# Changing an antibody Fv against a Pseudomonadota toxin

The target is a toxin from Pseudomonadota, or possibly one domain of it: MYYNQTDVVYEYSKEKSLLLKEGRGISFEEVVVAIENAGLLDIVLHPNTVKYAHQKMYVVEINNYAYLVPFVEKQNGVFLKTIFPCRKTTKKYLNSGMKVGIHEKK

The starting Fv, numbered sequentially along each chain, is: VH: QITLKESGPTLVKPTQTLTLTCTFSGFSLSTPGVDVSWIRQPPGKALEWLALILGNNVKPNNPSLKSRLTVTKDTSKNQVVLTMTNMDPVDTATYYCARALDSFYFDYWGQGTLVTVSS VL: DIQMTQSPSSLSTSVGDRVTITCRASQGISIYLAWYQQKPGKAPKLLIYEASKLQSGVASRFSGSGSGTDFTFTISSLQPEDVATYFCQQYSTLRFTFGQGTKLEIK

A model of the two together, with the target as the first chain:
């Protein structure tokens, strides 16, 4: 395995996690499980450089959909800020064609 | 003063495993936002990313090489180690380790070590 | 992955001339572009980051501009010590990629 996730401490607001689950269908707990189970696809910088220059975000696959998870680094881990479902990112990383040429949805 | 230096064999036979060590000083991988990368340059060709180690966790390798690469760190020794299996003449290159701070561009580089893969 | 295309591949010009090198990304990278100088047998040296910001200790004759897909690197007045190969690098993702380089020589 060229990924080592075992020493990473994932911190986040549990209150926000509940709100995200209710409002966006995905919690920080689910994100952490996905990262630890080969769901981490990439790390990217936020394209909005006026407001979020150099903001790192995980690209995380959950249930064949991609989520962007902004984070800040800490000495032994990260603090997860929020979760965005992203159609554009899903197309780029999961669905390009799978979009996939296997299964087309209407 | 921040320094990085690559060490390891300069000649490797096809199918053998290459192990390179990056020894650095003047910074710590325990510092948030500090990362080290392995990058190679075949003679006369563009630089190619191999792996990135984030200071607080281990991160993905180049997917075209992922089955061949292992990268580890030893924070107490200020070292990062690259292991690359099943070497082939096309892997002949100068291998660099380089530091990034809060981003994915590299402000300090080691001098590089040329690794030749030949019978 | 994002392809970086530099132009020209080589350039020969005179001391004191203005040098312009371009770099084009195959998809948008915002301002996440760096420029490096590499002399023969040496490691790359960072000159410019965020497309236009000069790295500490780098001479002011070096500059960069651009955003999105089209970027330009300029040496305002070429000096003898500037003979090198110059590379761009996109870093919008950890799968960063480099241009093929522009070899700069003095006539």

All structures here are predictions, and every statement about binding is inferred from them rather than measured.

## Round 1: heavy G33D, V58I and P60L

Heavy G33 grazes target E73, heavy V58 grazes target Y2 and N4, and heavy P60 has no lasting contact. What happens when they become aspartate, isoleucine and leucine?

The variant is predicted to bind more tightly and becomes the working design. Heavy I58 packs against target Y3 and V8, and heavy L60 against target Y3 and I43, while heavy D33 holds no steady contact. The pose shifts, bringing heavy P63 onto target M1 and taking heavy P32 off target E73, K74 and Q75. Added hydrophobic packing may explain the gain, but no single change can be credited.

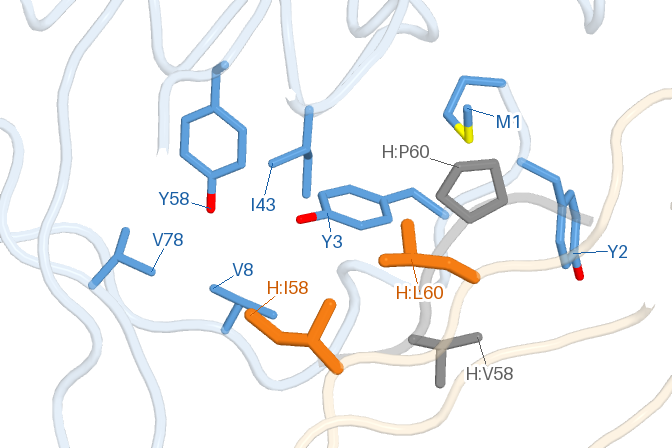
Heavy V58I and P60L near target Y3, V8 and I43, with old side chains gray, new ones orange and target residues blue. Each close-up shows one of several predicted models, with close polar atoms joined by dashes; the discussion ignores those that don't recur across predictions.

## Round 2: heavy L60P and light I31K

Heavy L60 lies against target Y3 and I43, and light I31 against target T49. How do proline at the first position and lysine at the second fare?

Predicted binding is essentially unchanged, so the working design stays. Heavy P60 rests on target M1, and light K31 only brushes target T49. New packing elsewhere, including heavy N56 against target G77 and V78, may offset what is lost.

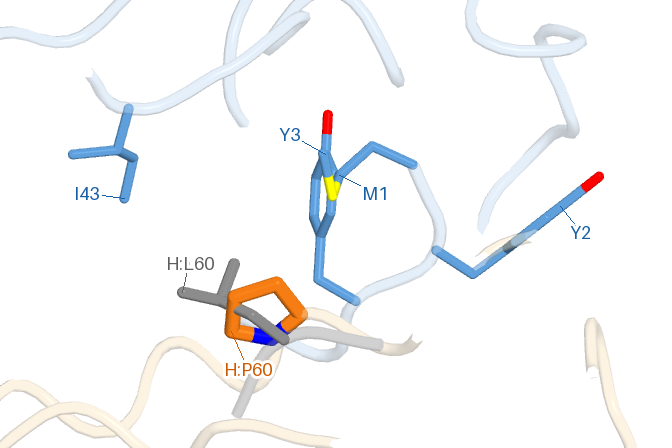
Heavy L60P with target M1, Y2, Y3 and I43.

## Round 3: light E50Y

Light E50 hydrogen-bonds to target H54 and packs against it. What does tyrosine do here?

This variant is predicted to bind more weakly and is set aside. Light Y50 makes the same kinds of contact, but target H54 loses its hydrogen bond with heavy S103 and its packing with light Y32. The larger ring may disturb these neighbors.

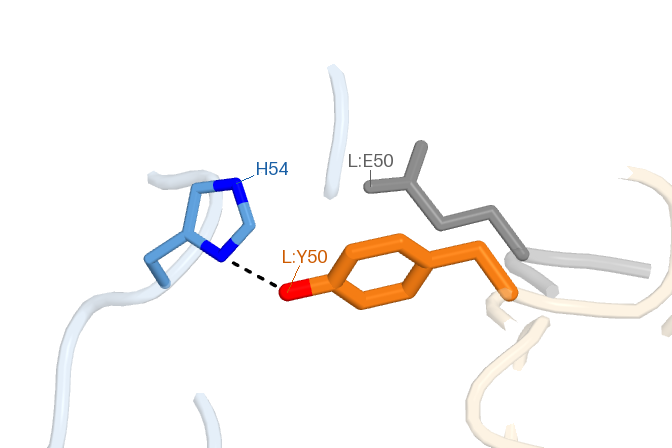
Light E50Y beside target H54.

## Round 4: light Y91L

The ring of light Y91 sits against target L45. What follows when leucine takes its place?

Much weaker binding is predicted, and the tyrosine stays. The variant cannot be placed reliably on the target, so there are no contacts to explain the loss. Being hydrophobic is apparently not enough at this position.

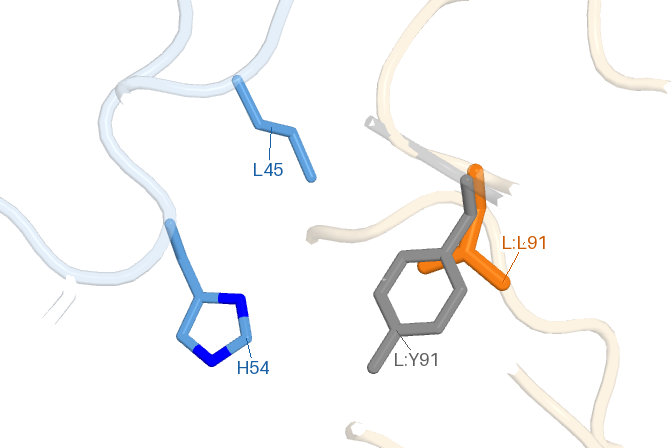
Light Y91L with target L45 and H54.

## Round 5: heavy L60T

Heavy L60 touches target Y3 and I43. How does the smaller, more polar threonine compare?

With threonine, the Fv is predicted to bind more weakly, so leucine remains. Heavy T60 keeps target Y3 but loses I43, and heavy I58 trades target Y3 for Y58. Reduced nonpolar packing may contribute, although proline also gives up target I43 in round 2, where the paired changes carry no net cost.

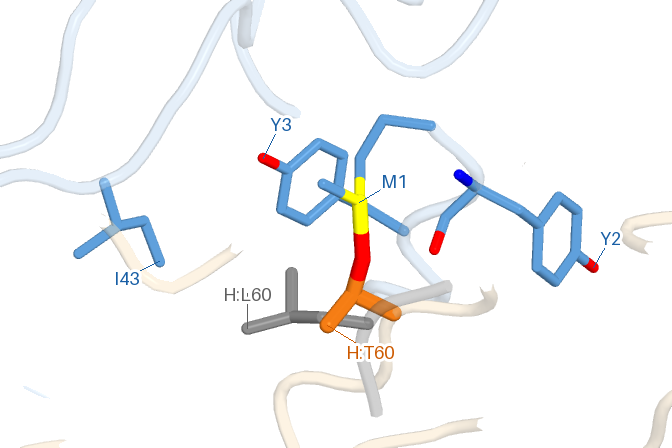
Heavy L60T among target M1, Y2, Y3 and I43.

## Round 6: heavy I58P

Heavy I58, in CDR-H2, packs against target Y3 and V8. What is the effect of proline?

The prediction is weaker binding, and the change is dropped. Heavy P58 meets target Q5 instead, and the hydrogen bond from heavy N56 moves from the backbone of target G77 to that of Q75. Proline restricts the backbone and may alter how this loop meets the target.

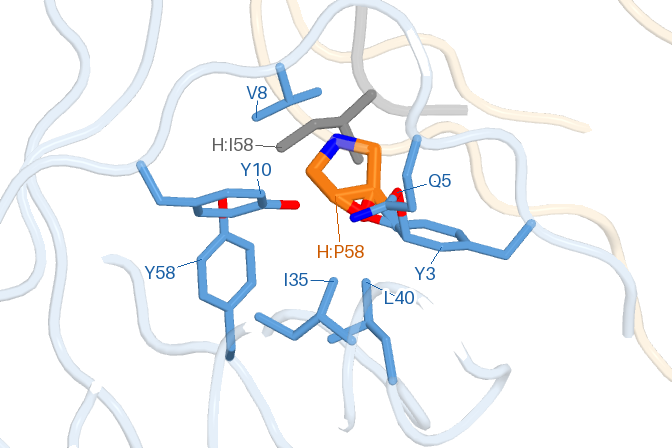
Heavy I58P near target Y3, Q5 and V8, with the old binder laid onto the new pose.

## Round 7: heavy I58V and light Y91H

Heavy I58 contacts target Y3 and V8, while light Y91 contacts target L45. What if the first returns to valine and the second becomes histidine?

The variant is predicted to bind far more weakly, and neither change is kept. No trustworthy pose emerges. Both changes reduce nonpolar surface, a plausible cause, but their effects cannot be separated here.

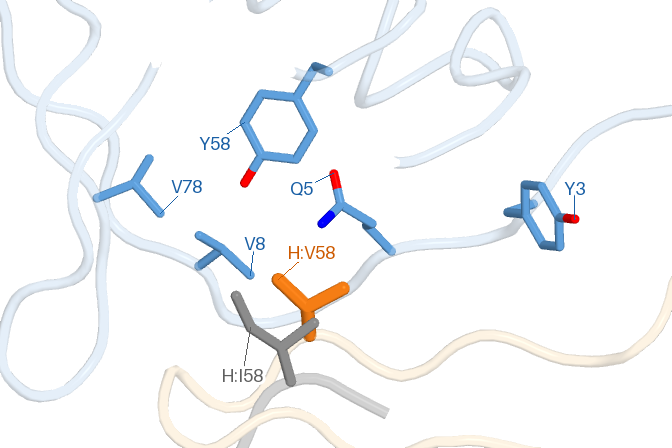
Heavy I58V with target Y3, Q5, V8, Y58 and V78.

## Round 8: heavy P32V and D35H

In the working design, heavy P32 has no steady partner and heavy D35 only skims target K56. What do valine and histidine do at these CDR-H1 positions?

Tighter binding is predicted, and both changes enter the working design. Heavy V32 packs against target K74 and Q75, while heavy H35 lightly touches target E73. Elsewhere, the backbone of heavy D102 hydrogen-bonds to target K56, and light R95 gains a salt bridge with target D42. The new packing could help, as could removing a negative charge near target E73, but neither change is tested alone.

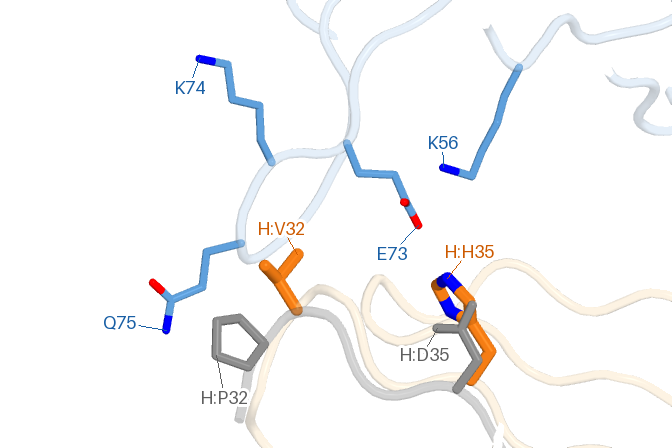
Heavy P32V and D35H with target K56, E73, K74 and Q75.

## Round 9: light S92T

Light S92 shares a backbone-to-backbone hydrogen bond with target L45. What comes of adding threonine's methyl group?

The Fv is predicted to bind more weakly, so serine stays. The backbone bond survives, but light Y32 loses packing with target H46 and H54, and light R95 loses its bond to the backbone of target L41. The branched side chain may nudge nearby loops out of position.

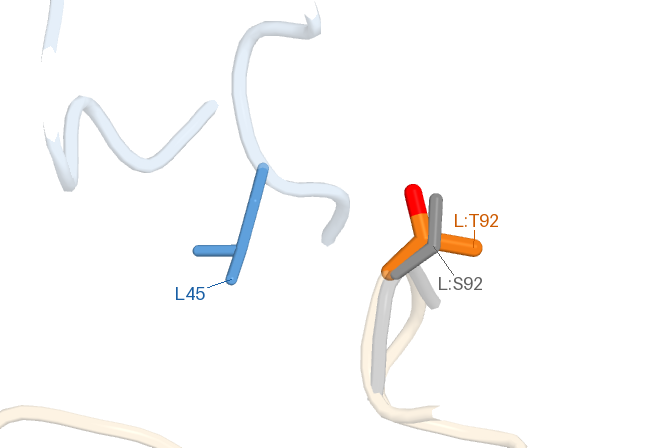
Light S92T beside target L45.

## Round 10: light Y91H

Light Y91 still rests on target L45. How does histidine fare as the only change?

It is predicted to make the Fv bind more weakly and is not adopted. Light H91 scarcely reaches target L45, light Y32 comes off target H54, and the salt bridge from light R95 to target D42 disappears. A smaller, more polar ring is probably a poorer partner for the target leucine.

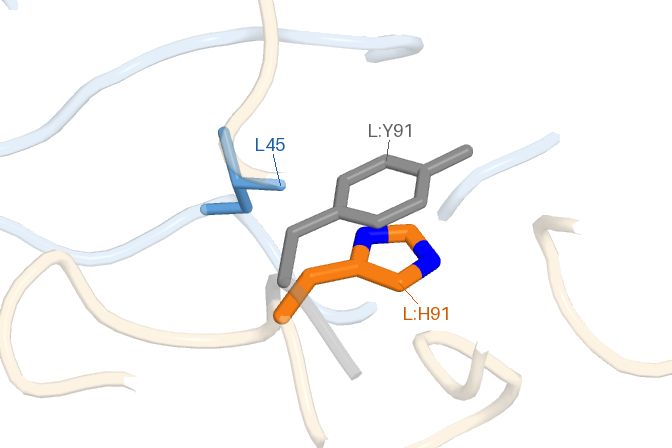
Light Y91H next to target L45.

## Round 11: heavy S103W

Heavy S103, in CDR-H3, makes only glancing contact with target L45. What happens with tryptophan?

Predicted binding is weaker, leaving the working design as it is. Heavy W103 packs against and hydrogen-bonds to target H54, and the backbones of light L94 and R95 gain bonds to target D42. These added contacts do not explain the decline.

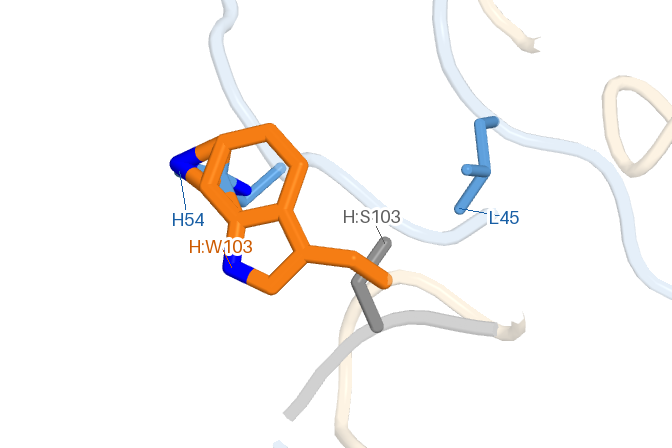
Heavy S103W with target L45 and H54.

## Round 12: light S30K and R95L

Light S30 touches target P47 and hydrogen-bonds to its backbone. Light R95 bonds to the backbone of target L41 and meets target D42 through packing and a salt bridge. What results from lysine and leucine, respectively?

The variant is predicted to bind much more weakly and is discarded. Its placement on the target is uncertain. Leucine cannot reproduce arginine's polar contacts, which may matter, though light K30 could also contribute.

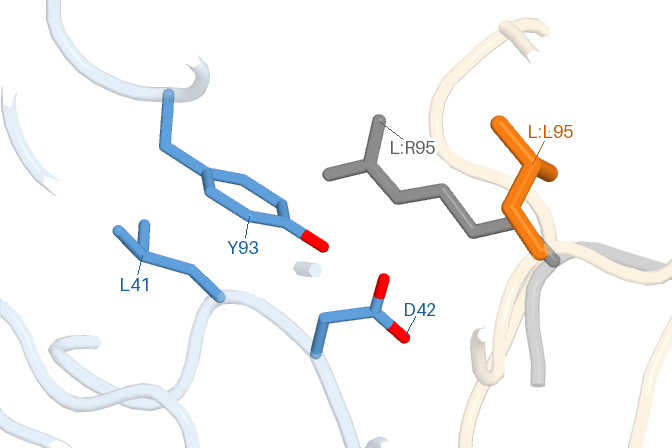
Light R95L near target L41, D42 and Y93, with the variant laid onto the earlier design's pose.

## Round 13: heavy N56K

Heavy N56 lies against target G77 and hydrogen-bonds to its backbone. How does the longer, positively charged lysine compare?

Weaker binding is predicted, and asparagine is retained. Heavy K56 runs along target E73, K74 and Q75, bonding to the backbones of K74 and Q75. The short amide's fit at target G77 may be worth more than contacts that require pinning down a flexible lysine.

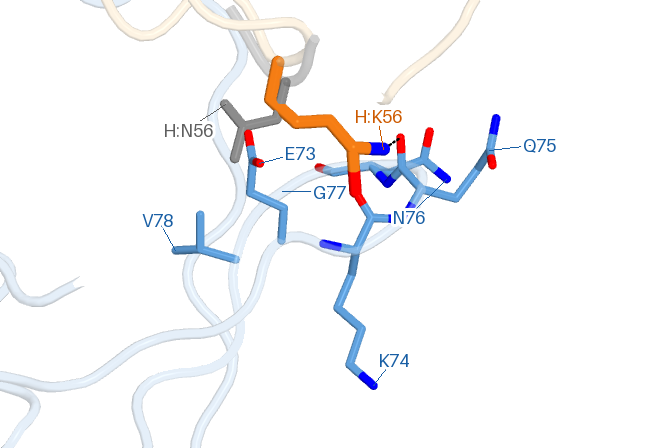
Heavy N56K alongside target residues E73 through V78.

## Round 14: light R95P

Light R95 engages target D42 and the backbone of target L41. What does proline do at this CDR-L3 position?

The Fv is predicted to bind far more weakly, so arginine stays. There is no dependable pose to inspect. Proline removes both the charge and the hydrogen-bond donors, and it may also distort the loop.

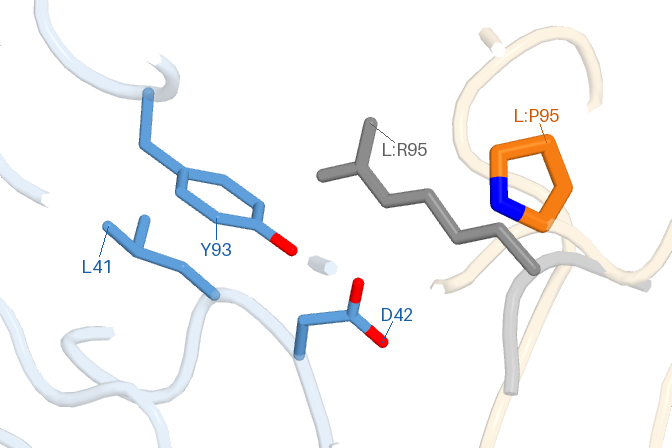
Light R95P near target L41, D42 and Y93, with the variant superimposed on the earlier design's pose.

## Round 15: heavy H35Q, L54M and N56D

Heavy H35 and L54 each graze target E73, and heavy N56 bonds to the backbone of target G77. What if they become glutamine, methionine and aspartate?

Much weaker binding is predicted, and the combination is dropped. No reliable pose is found. Heavy D56 would lose the amide's hydrogen-bond donor and could bring negative charge near target E73, but this round cannot single out a cause.

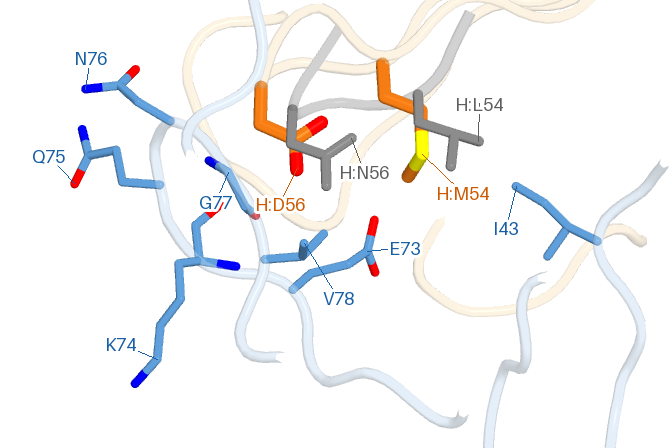
Heavy N56D and L54M near target I43 and E73 through V78, with the variant laid onto the earlier design's pose.

## Round 16: light Y91I

Light Y91 packs against target L45. Where does isoleucine leave the design?

Predicted binding is about the same, and the working design keeps tyrosine. Light I91 only brushes target L45, while heavy D102 loses its backbone bond to target K56 and sits near the like-charged target E73. The contacts do not explain why isoleucine is tolerated when leucine is not, although leucine is tested in an earlier working design.

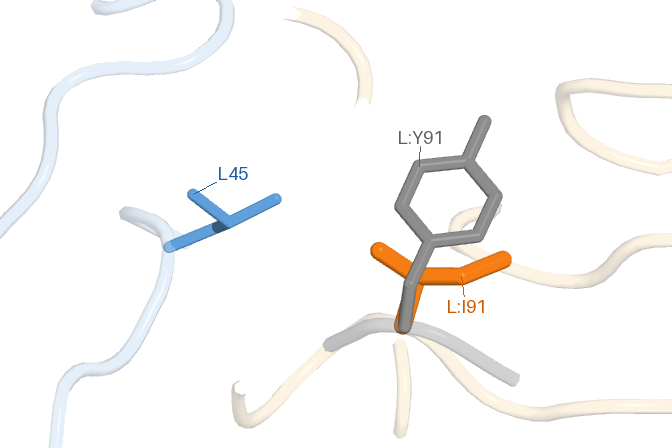
Light Y91I beside target L45.

## Round 17: heavy G55M, light T93S and light R95P

Heavy G55 skims target Q75, light T93 rests on target V44, and light R95 holds target L41 and D42. What follows from methionine, serine and proline, respectively?

This variant is predicted to bind far more weakly and is not carried forward. Heavy M55 packs against target E73, and light S93 keeps target V44. Light P95 has no lasting contact, and light L94 loses its backbone pairing with target I43. Given round 14, proline is the likeliest cause.

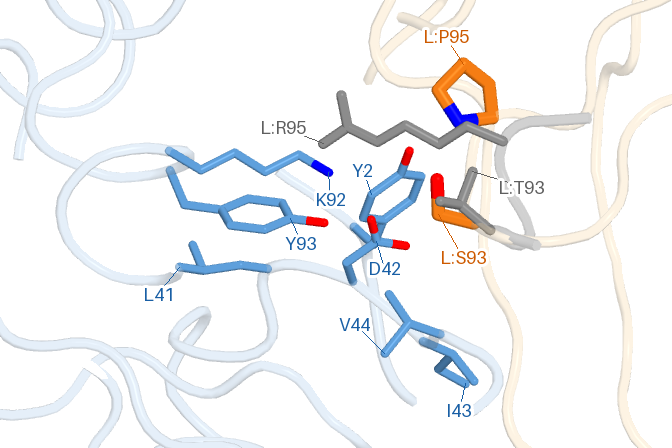
Light T93S and R95P with target L41, D42, I43 and V44.

## Round 18: heavy L54M

Heavy L54 only just reaches target E73. What does methionine do on its own?

The Fv is predicted to bind much more tightly, and the change joins the working design. Heavy M54 packs against target K56 and E73, the backbone of heavy S30 bonds to target Q75, and heavy D102 replaces heavy D33 as the like charge near target E73. The unbranched methionine probably reaches the nonpolar stems of the charged target residues better than leucine does. The loss in round 15 therefore seems to come from the accompanying changes or their combination with this one.

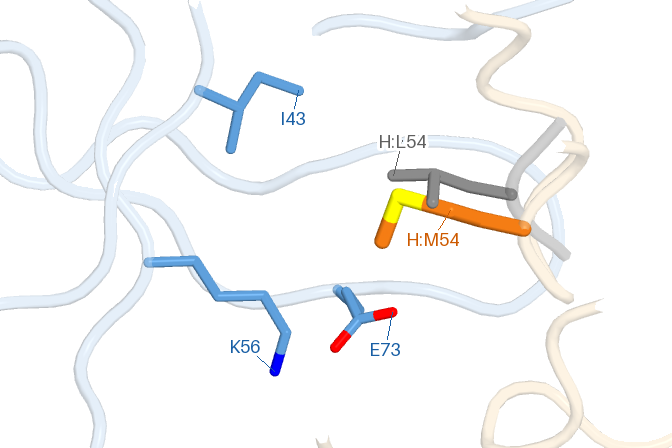
Heavy L54M with target I43, K56 and E73.

## The design with heavy P32V, G33D, D35H, L54M, V58I and P60L

The best design overall, predicted to bind far more tightly than the start, is: VH: QITLKESGPTLVKPTQTLTLTCTFSGFSLSTVDVHVSWIRQPPGKALEWLALIMGNNIKLNNPSLKSRLTVTKDTSKNQVVLTMTNMDPVDTATYYCARALDSFYFDYWGQGTLVTVSS VL: DIQMTQSPSSLSTSVGDRVTITCRASQGISIYLAWYQQKPGKAPKLLIYEASKLQSGVASRFSGSGSGTDFTFTISSLQPEDVATYFCQQYSTLRFTFGQGTKLEIK

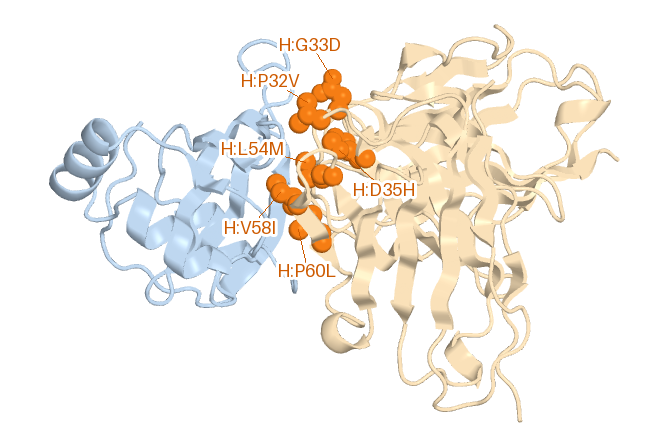
The whole final complex, with the target pale blue, the binder pale orange and side chains that differ from the start as orange spheres.

In the light chain, the predictions favor preserving the hold on target L41 through H46. Light S92 and L94 pair with the backbone of target L45 and I43, light Y32 covers target L45 and H46, and light R95 supplies a positive partner for target D42. Light position 91 accepts tyrosine or isoleucine, and glutamate is preferred to tyrosine at light 50, beside target H54.

In the heavy chain, they most clearly favor methionine at 54 against target K56 and E73, along with asparagine at heavy 56 for the backbone of target G77. Nonpolar heavy V32, I58 and L60 add packing, though their gains come from grouped changes.

The predictions argue against proline at light 95 or heavy 58, leucine or histidine at light 91, lysine at heavy 56 and threonine at heavy 60. They also disfavor the bulkier residues tried at light 92 and heavy 103, even where those keep or add contacts.